# Designing a minibinder for a bacterial YHS domain-containing protein

Target, a bacterial YHS domain-containing protein: MKLTILRLTIFALFSVTTAFAQQSTVFAPSGKAIRGYDPVAYFTEGKPVQGDSTLSYNYQGANWYFATAQNRDAFKAEPEKYAPQYGGYCAYGTSQGHKAPTEADAWTIENGKLYFNYNKKVQTLWNKDRPGNIQKANTNWPAIKDKDGH

Starting binder: SSFPISVGNVTVFIVRDDDDGILNLPFWDNDGEPIPPEEDPDDDGFLEIPSAPKTEEEFEKVFEKIKKYLKDLSPEQLEQFKEALKEVFKAYQ

Structure prediction before any mutation:
Amino acid sequence: MKLTILRLTIFALFSVTTAFAQQSTVFAPSGKAIRGYDPVAYFTEGKPVQGDSTLSYNYQGANWYFATAQNRDAFKAEPEKYAPQYGGYCAYGTSQGHKAPTEADAWTIENGKLYFNYNKKVQTLWNKDRPGNIQKANTNWPAIKDKDGH
Amino acid sequence: SSFPISVGNVTVFIVRDDDDGILNLPFWDNDGEPIPPEEDPDDDGFLEIPSAPKTEEEFEKVFEKIKKYLKDLSPEQLEQFKEALKEVFKAYQ
């Protein structure tokens, strides 16, 4: 046995463990789920609405912010109804097997579910075959949801 | 089709638009924030390339555009990124 072989084995195992330890199921840059935008408002107002940091709810290990107490209470009662698919990571990226960040203005509601994309240009790629892309993203998400966003 | 490359604090997610062949390159850091190019700090960290380069000369011209998003990489990391790009671009040739 050579020390070099042992080091390669340890490095590979450590890399996997490190990726798991730093993983977030929810896209929450600076600790704010979906950049602090109110997920309920997408359904009720049909536009991005920034949440208030004093109106929050912790869900799936991230802080979700809301524009009104009514929206926070609605989310708390039915988080799976309002939380974006794929933790708020890019739906198109998820369909390709990878986590990517999103922008608040690149959103789509399809069959009662909220989806985000990296930006509006990537959203055009997403929109070319929403049913197919949703199917791929749903297939890929369980395996990547707890992994690093690379 | 997509091919992510991650080196240092930089990730790029290379995605081809199959309708026009344009490669879309979003760049982001480990905090999930877009990385703008040096000359345009308000850019959303997103580069479009009309097609994958097919020659070394074409690659070097494309790489000069990409390098504007890689300002914080060390020389070693920059070379790692460059070699990864060469391999990824082969998939589109």

All structures, and all verdicts on whether binding rose, fell or held, were computed rather than measured.

## The loop near target Arg35

Step 1 was P4A+N30Q+D31L. Binder Pro4 rested on target His98, while Asn30 and Asp31 grazed target His150 and Pro29. Predicted binding came out about equal, so the starting design remained the current lead. Ala4 mostly withdrew from His98, and neither loop replacement gained a hold, suggesting the original contacts contributed little.

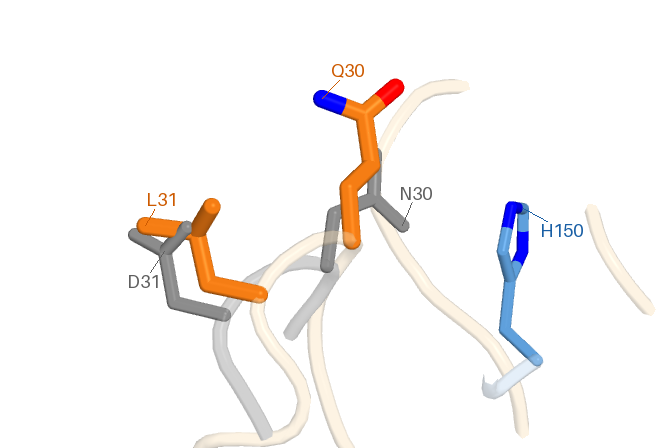
D31L and N30Q near target His150, with old side chains gray, new ones orange and target residues blue. Throughout, dashed lines are the polar contacts of just the one model drawn; only those that persist from model to model count as bonds in the text.

Step 2 tried T11P+E33D+G45N. Binder Thr11 brushed target His150, Glu33 formed a salt bridge with target Arg35, and Gly45's backbone hydrogen-bonded to target Tyr118. The set severely impaired predicted binding and was dropped. No reliable binding mode emerged, so contacts offered no explanation, though proline may have disrupted its strand.

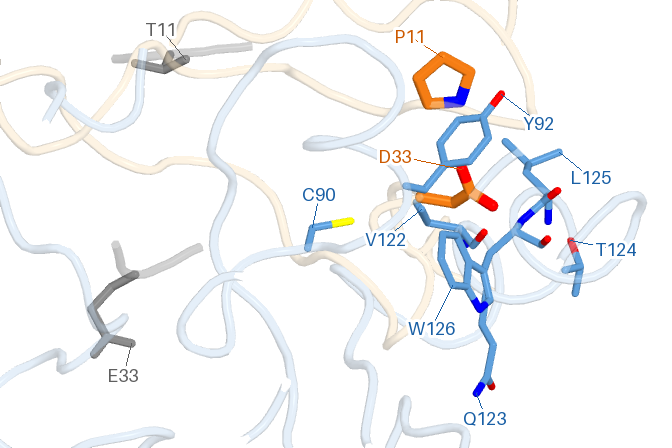
T11P and E33D laid onto the earlier pose, with target Cys90, Tyr92 and Val122 through Trp126.

## The patch around target Lys121

Step 3, N24Y, replaced a binder asparagine that skimmed target Lys121 and Leu125. The variant likely ranked higher as a binder and became the current lead. Tyr24 lay against Lys121 and hydrogen-bonded to it, while binder Glu48 lost its salt bridge there. The larger ring probably covered surface that asparagine could hardly reach.

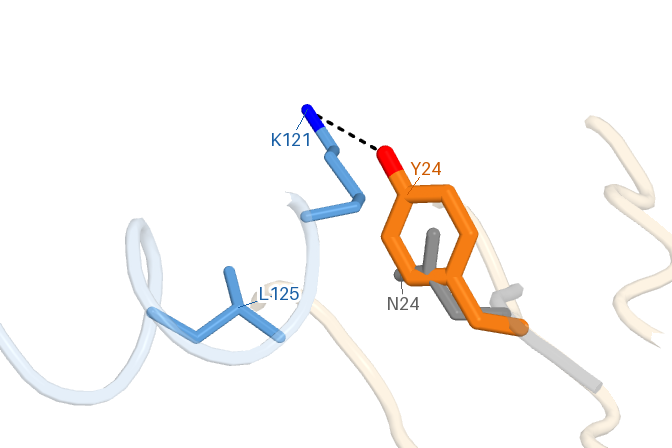
N24Y with target Lys121 and Leu125.

Step 4, F46L, changed a binder ring nestled against target Tyr118, Asn119, Lys121 and Val122. The target was expected to be bound less well, so Phe46 stayed. Leucine reached only Lys121 and Val122, apparently too small to span this patch.

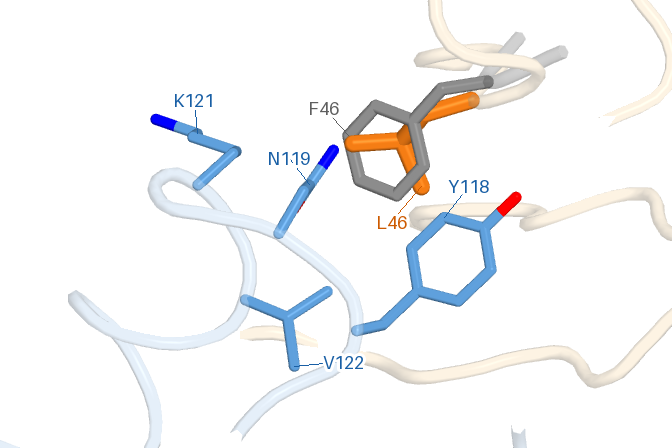
F46L with target Tyr118, Asn119, Lys121 and Val122.

Step 5 combined S6L+P34S+F46I. Binder Ser6 hydrogen-bonded to target His150, Pro34 lightly met target Arg35, Glu103 and Tyr118, and Phe46 filled its patch. The predicted effect on affinity was detrimental, and the current lead stood. The binder shifted, Leu6 lacked the hydrogen bond, and Ile46 kept only Tyr118 and Lys121. Either loss could have mattered.

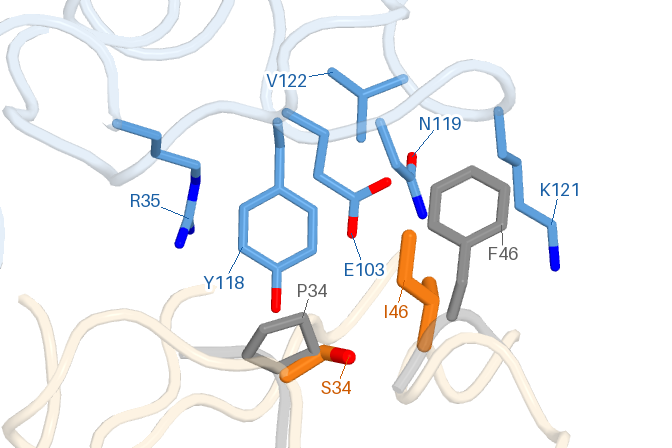
F46I and P34S with target Arg35, Glu103, Tyr118, Asn119, Lys121 and Val122.

## From target His98 to Tyr118

Step 6 was Y24I+W28K+E33L. Binder Tyr24 held target Lys121, Trp28 lay across target Ala100, Pro101 and Tyr118, and Glu33 paired with target Arg35. Modelled binding came out far weaker, and the set was discarded. Ile24 lost contact and Leu33 could not form a salt bridge. Lys28 paired with target Glu103 but left Ala100 and Pro101 and approached Arg35, which plausibly repelled it.

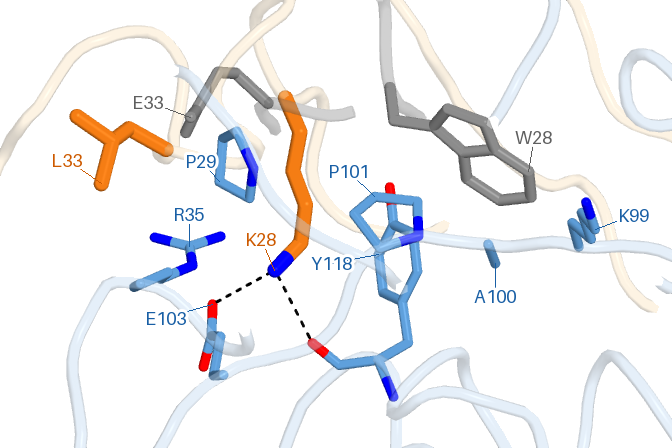
W28K and E33L with target Arg35, Ala100, Pro101, Glu103 and Tyr118.

Step 7 tested F13D+P26M+W28M. Binder Phe13 leaned on target Gln96 and His98, Pro26 on target Tyr118, and Trp28 on its usual surface. This sharply reduced predicted binding and was not kept. In a shifted complex, Asp13 hydrogen-bonded to His98, Met26 retained Tyr118, and Met28 held only Pro101. Removing both aromatic rings probably cost too much nonpolar contact.

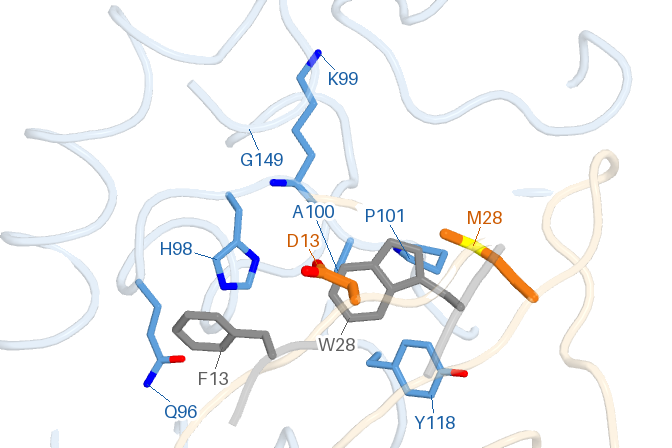
W28M and F13D with target Gln96, His98, Ala100, Pro101 and Tyr118.

Step 8, S2G, trimmed a binder serine with no persistent target contact. The variant likely ranked alongside the current lead, which was retained. Gly2 merely brushed target Gln96 and His98, so little seemed gained or lost.

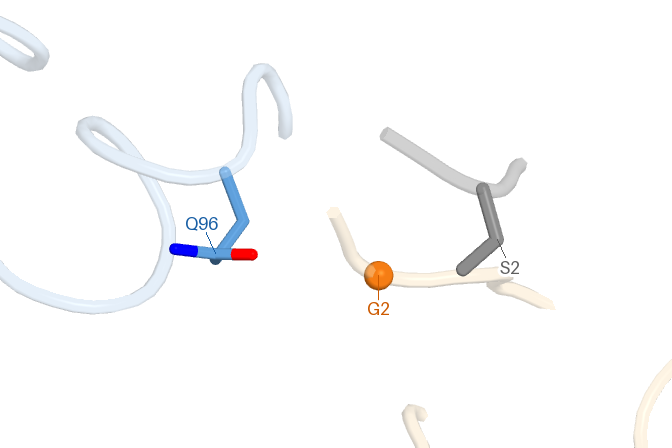
S2G beside target Gln96.

Step 9, F46V, returned to the binder ring touching target Tyr118, Asn119, Lys121 and Val122. The target was predicted to be held more weakly, so Phe46 remained. Valine missed Asn119 and Val122, and binder Tyr24 lost its hydrogen bond. New salt bridges from binder Asp44 and Glu48 to Lys121 apparently could not compensate.

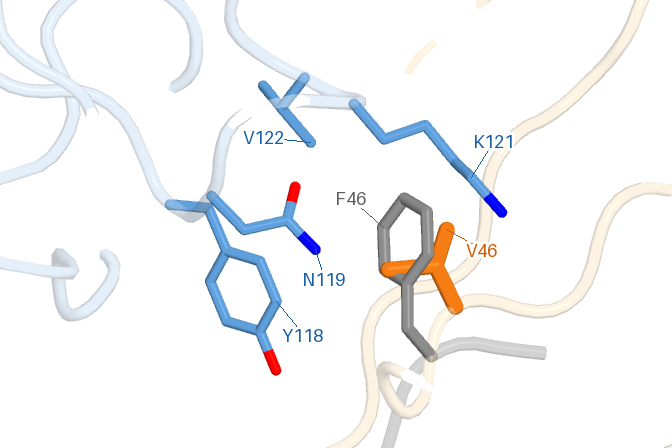
F46V with target Tyr118, Asn119, Lys121 and Val122.

Step 10 brought F13M+E33K+D44E. Binder Phe13 contacted target Gln96 and His98, Glu33 paired with target Arg35, and Asp44 grazed target Tyr118. The expected effect on affinity was unfavorable, leaving the current lead in place. The binder moved, Met13 kept only His98, and Glu44 found no partner. Lys33 replaced a salt bridge with a like charge, a plausible culprit.

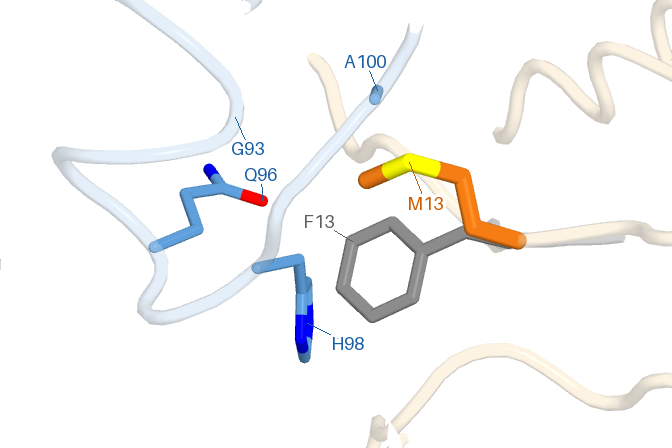
F13M with target Gly93, Gln96, His98 and Ala100.

Step 11 was P4L+F13L+P26M. Binder Pro4 and Phe13 shared target His98, Phe13 also met target Gln96, and Pro26 touched target Tyr118. Computed binding came out stronger, making this the current lead. As the binder resettled, Leu13 kept His98, Leu4 added target His150, and Met26 added target Val122. Binder Asp44 gained hydrogen bonds to target Tyr118 and Asn119, while Tyr24 lost its bond to Lys121. Broader nonpolar contact may have helped, though no mutation was isolated.

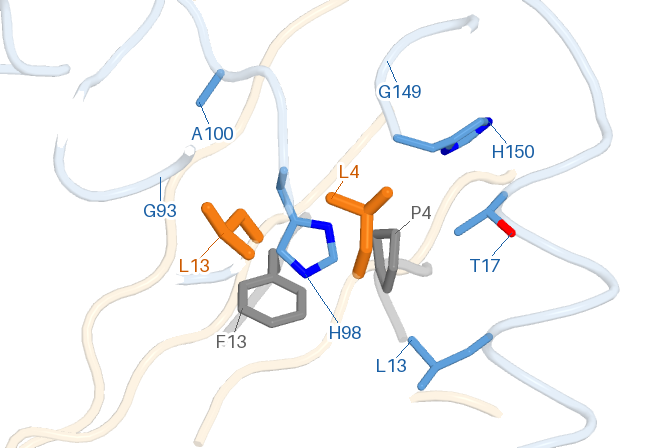
P4L and F13L with target Gly93, His98, Ala100 and His150, the old binder laid onto the new pose.

## The charged rim and neighboring strands

Step 12 tried D19N+D31V+G45K. Binder Asp19 paired with target Lys128, Asp31 skimmed target Pro29, and Gly45's backbone bonded to target Tyr118. The set impaired predicted binding and was left behind. Lys45 found target Glu103, but Asn19 lost its partner, and in the altered pose binder Asp44 lost its hydrogen bonds. Those losses probably outweighed the gain.

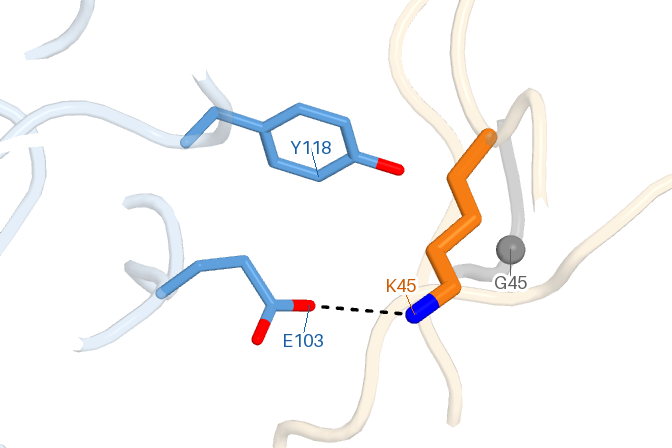
G45K with target Glu103 and Tyr118.

Step 13 combined V15D+F46V+E48R. Binder Val15 rested on target Tyr92, Phe46 covered its patch, and Glu48 paired with target Lys121. The variant likely ranked far below the current lead and was dropped. Asp15 hydrogen-bonded to Tyr92, Val46 touched only Lys121, and Arg48 put positive charge beside that lysine. Repulsion and partial burial of the aspartate were plausible costs.

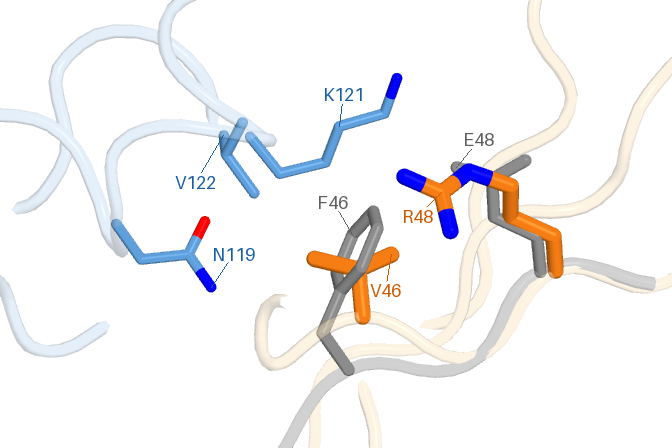
F46V and E48R with target Asn119, Lys121 and Val122, the old binder laid onto the new pose.

Step 14 tested F46V alone on the current lead, whose Phe46 still met target Tyr118, Asn119, Lys121 and Val122. The target was expected to be bound about as well, and Phe46 was kept. Valine again held only Tyr118 and Lys121, but the binder shifted and its Pro34 settled on Tyr118. Unlike in step 9, binder Met26 was present, perhaps making the ring less necessary.

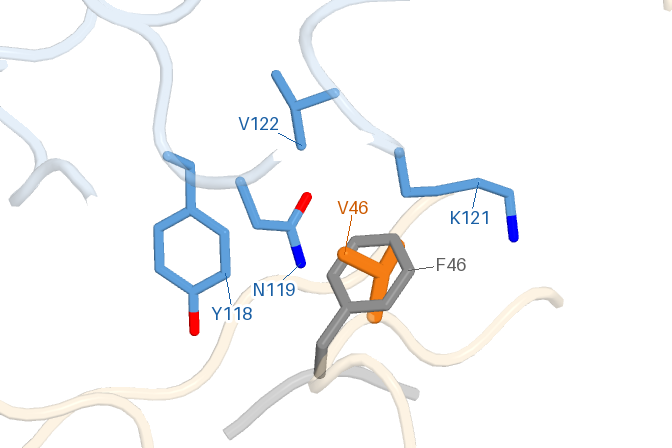
F46V with target Tyr118, Asn119, Lys121 and Val122.

Step 15 was D19S+G32L+E87A. Binder Asp19 paired with target Lys128, Gly32 hovered near target Phe27, Arg35 and Pro101, and Glu87 grazed target Leu8. No real effect on affinity was predicted, so the current lead stayed. Ser19 hydrogen-bonded to Lys128 and Leu32 settled against Phe27, possibly offsetting the lost salt bridges of binder Asp19 and Glu48.

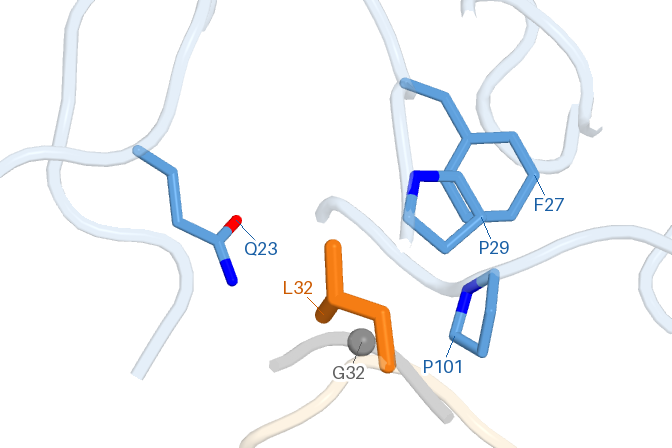
G32L with target Gln23, Phe27, Pro29 and Pro101.

## The binder's N-terminal strands

Step 16 tried S2G+T11N+I14V. Binder Ser2 now touched target Gln96 and hydrogen-bonded to target His98, while Thr11 and Ile14 had no lasting contacts. Predicted binding came out stronger, giving a new current lead. With the binder repositioned, Gly2's backbone bonded to Gln96 and His98, Asn11 met target His150, and Val14 stayed clear. Glycine's flexibility may have helped, but S2G alone had been neutral on an earlier lead, so credit remained shared.

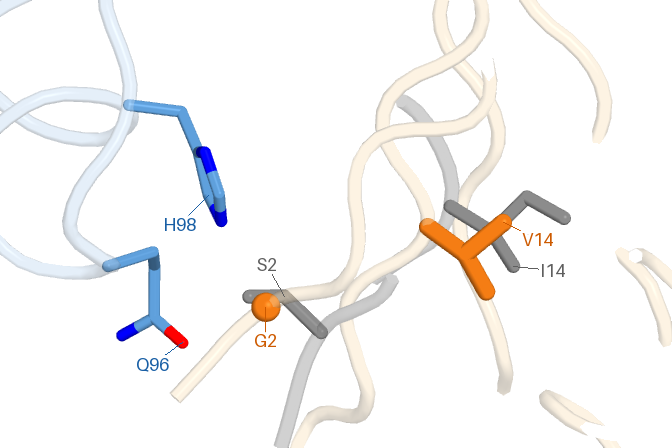
S2G and I14V with target Gln96 and His98.

## What this target wants

The best design carried S2G+P4L+T11N+F13L+I14V+N24Y+P26M. It was predicted to bind far better than the start, with a confidently modelled interface.

Final binder: SGFLISVGNVNVLVVRDDDDGILYLMFWDNDGEPIPPEEDPDDDGFLEIPSAPKTEEEFEKVFEKIKKYLKDLSPEQLEQFKEALKEVFKAYQ

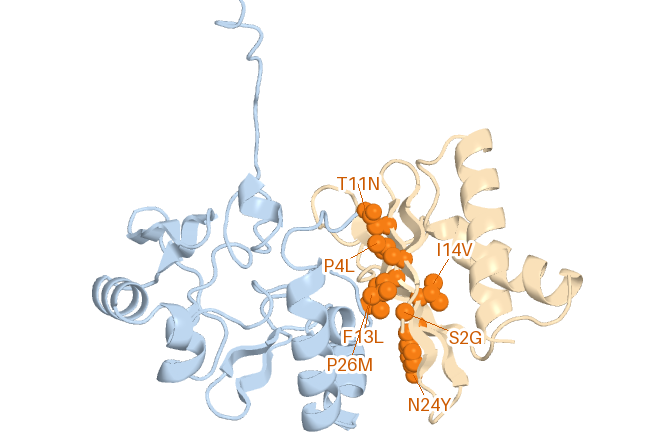
The final complex, target pale blue and binder pale orange, with side chains that differ from the start as orange spheres.

The predictions favor nonpolar coverage: binder Leu4 and Leu13 on target His98, Val15 on Tyr92, Trp28 on Ala100 and Pro101, and Met26 and Phe46 on Tyr118 and Val122. Phenylalanine was the safest choice at 46, although a later lead tolerated valine. Tyr24, which ended against target Leu125, was the only mutation shown to help alone.

Around that core, they favor acidic binder residues facing target lysine and arginine, with Glu33 at Arg35 and Asp17 and Asp20 at Lys128. Hydrogen bonds complete the interface, from binder Gly2 to target Gln96 and His98, and from binder Phe27, Asp44 and Gly45 to target Tyr118.

The predictions argue against positive charge near target Arg35 or Lys121, replacing binder Trp28, aspartate at 13 or 15, and proline at 11, though each was tested only alongside other mutations.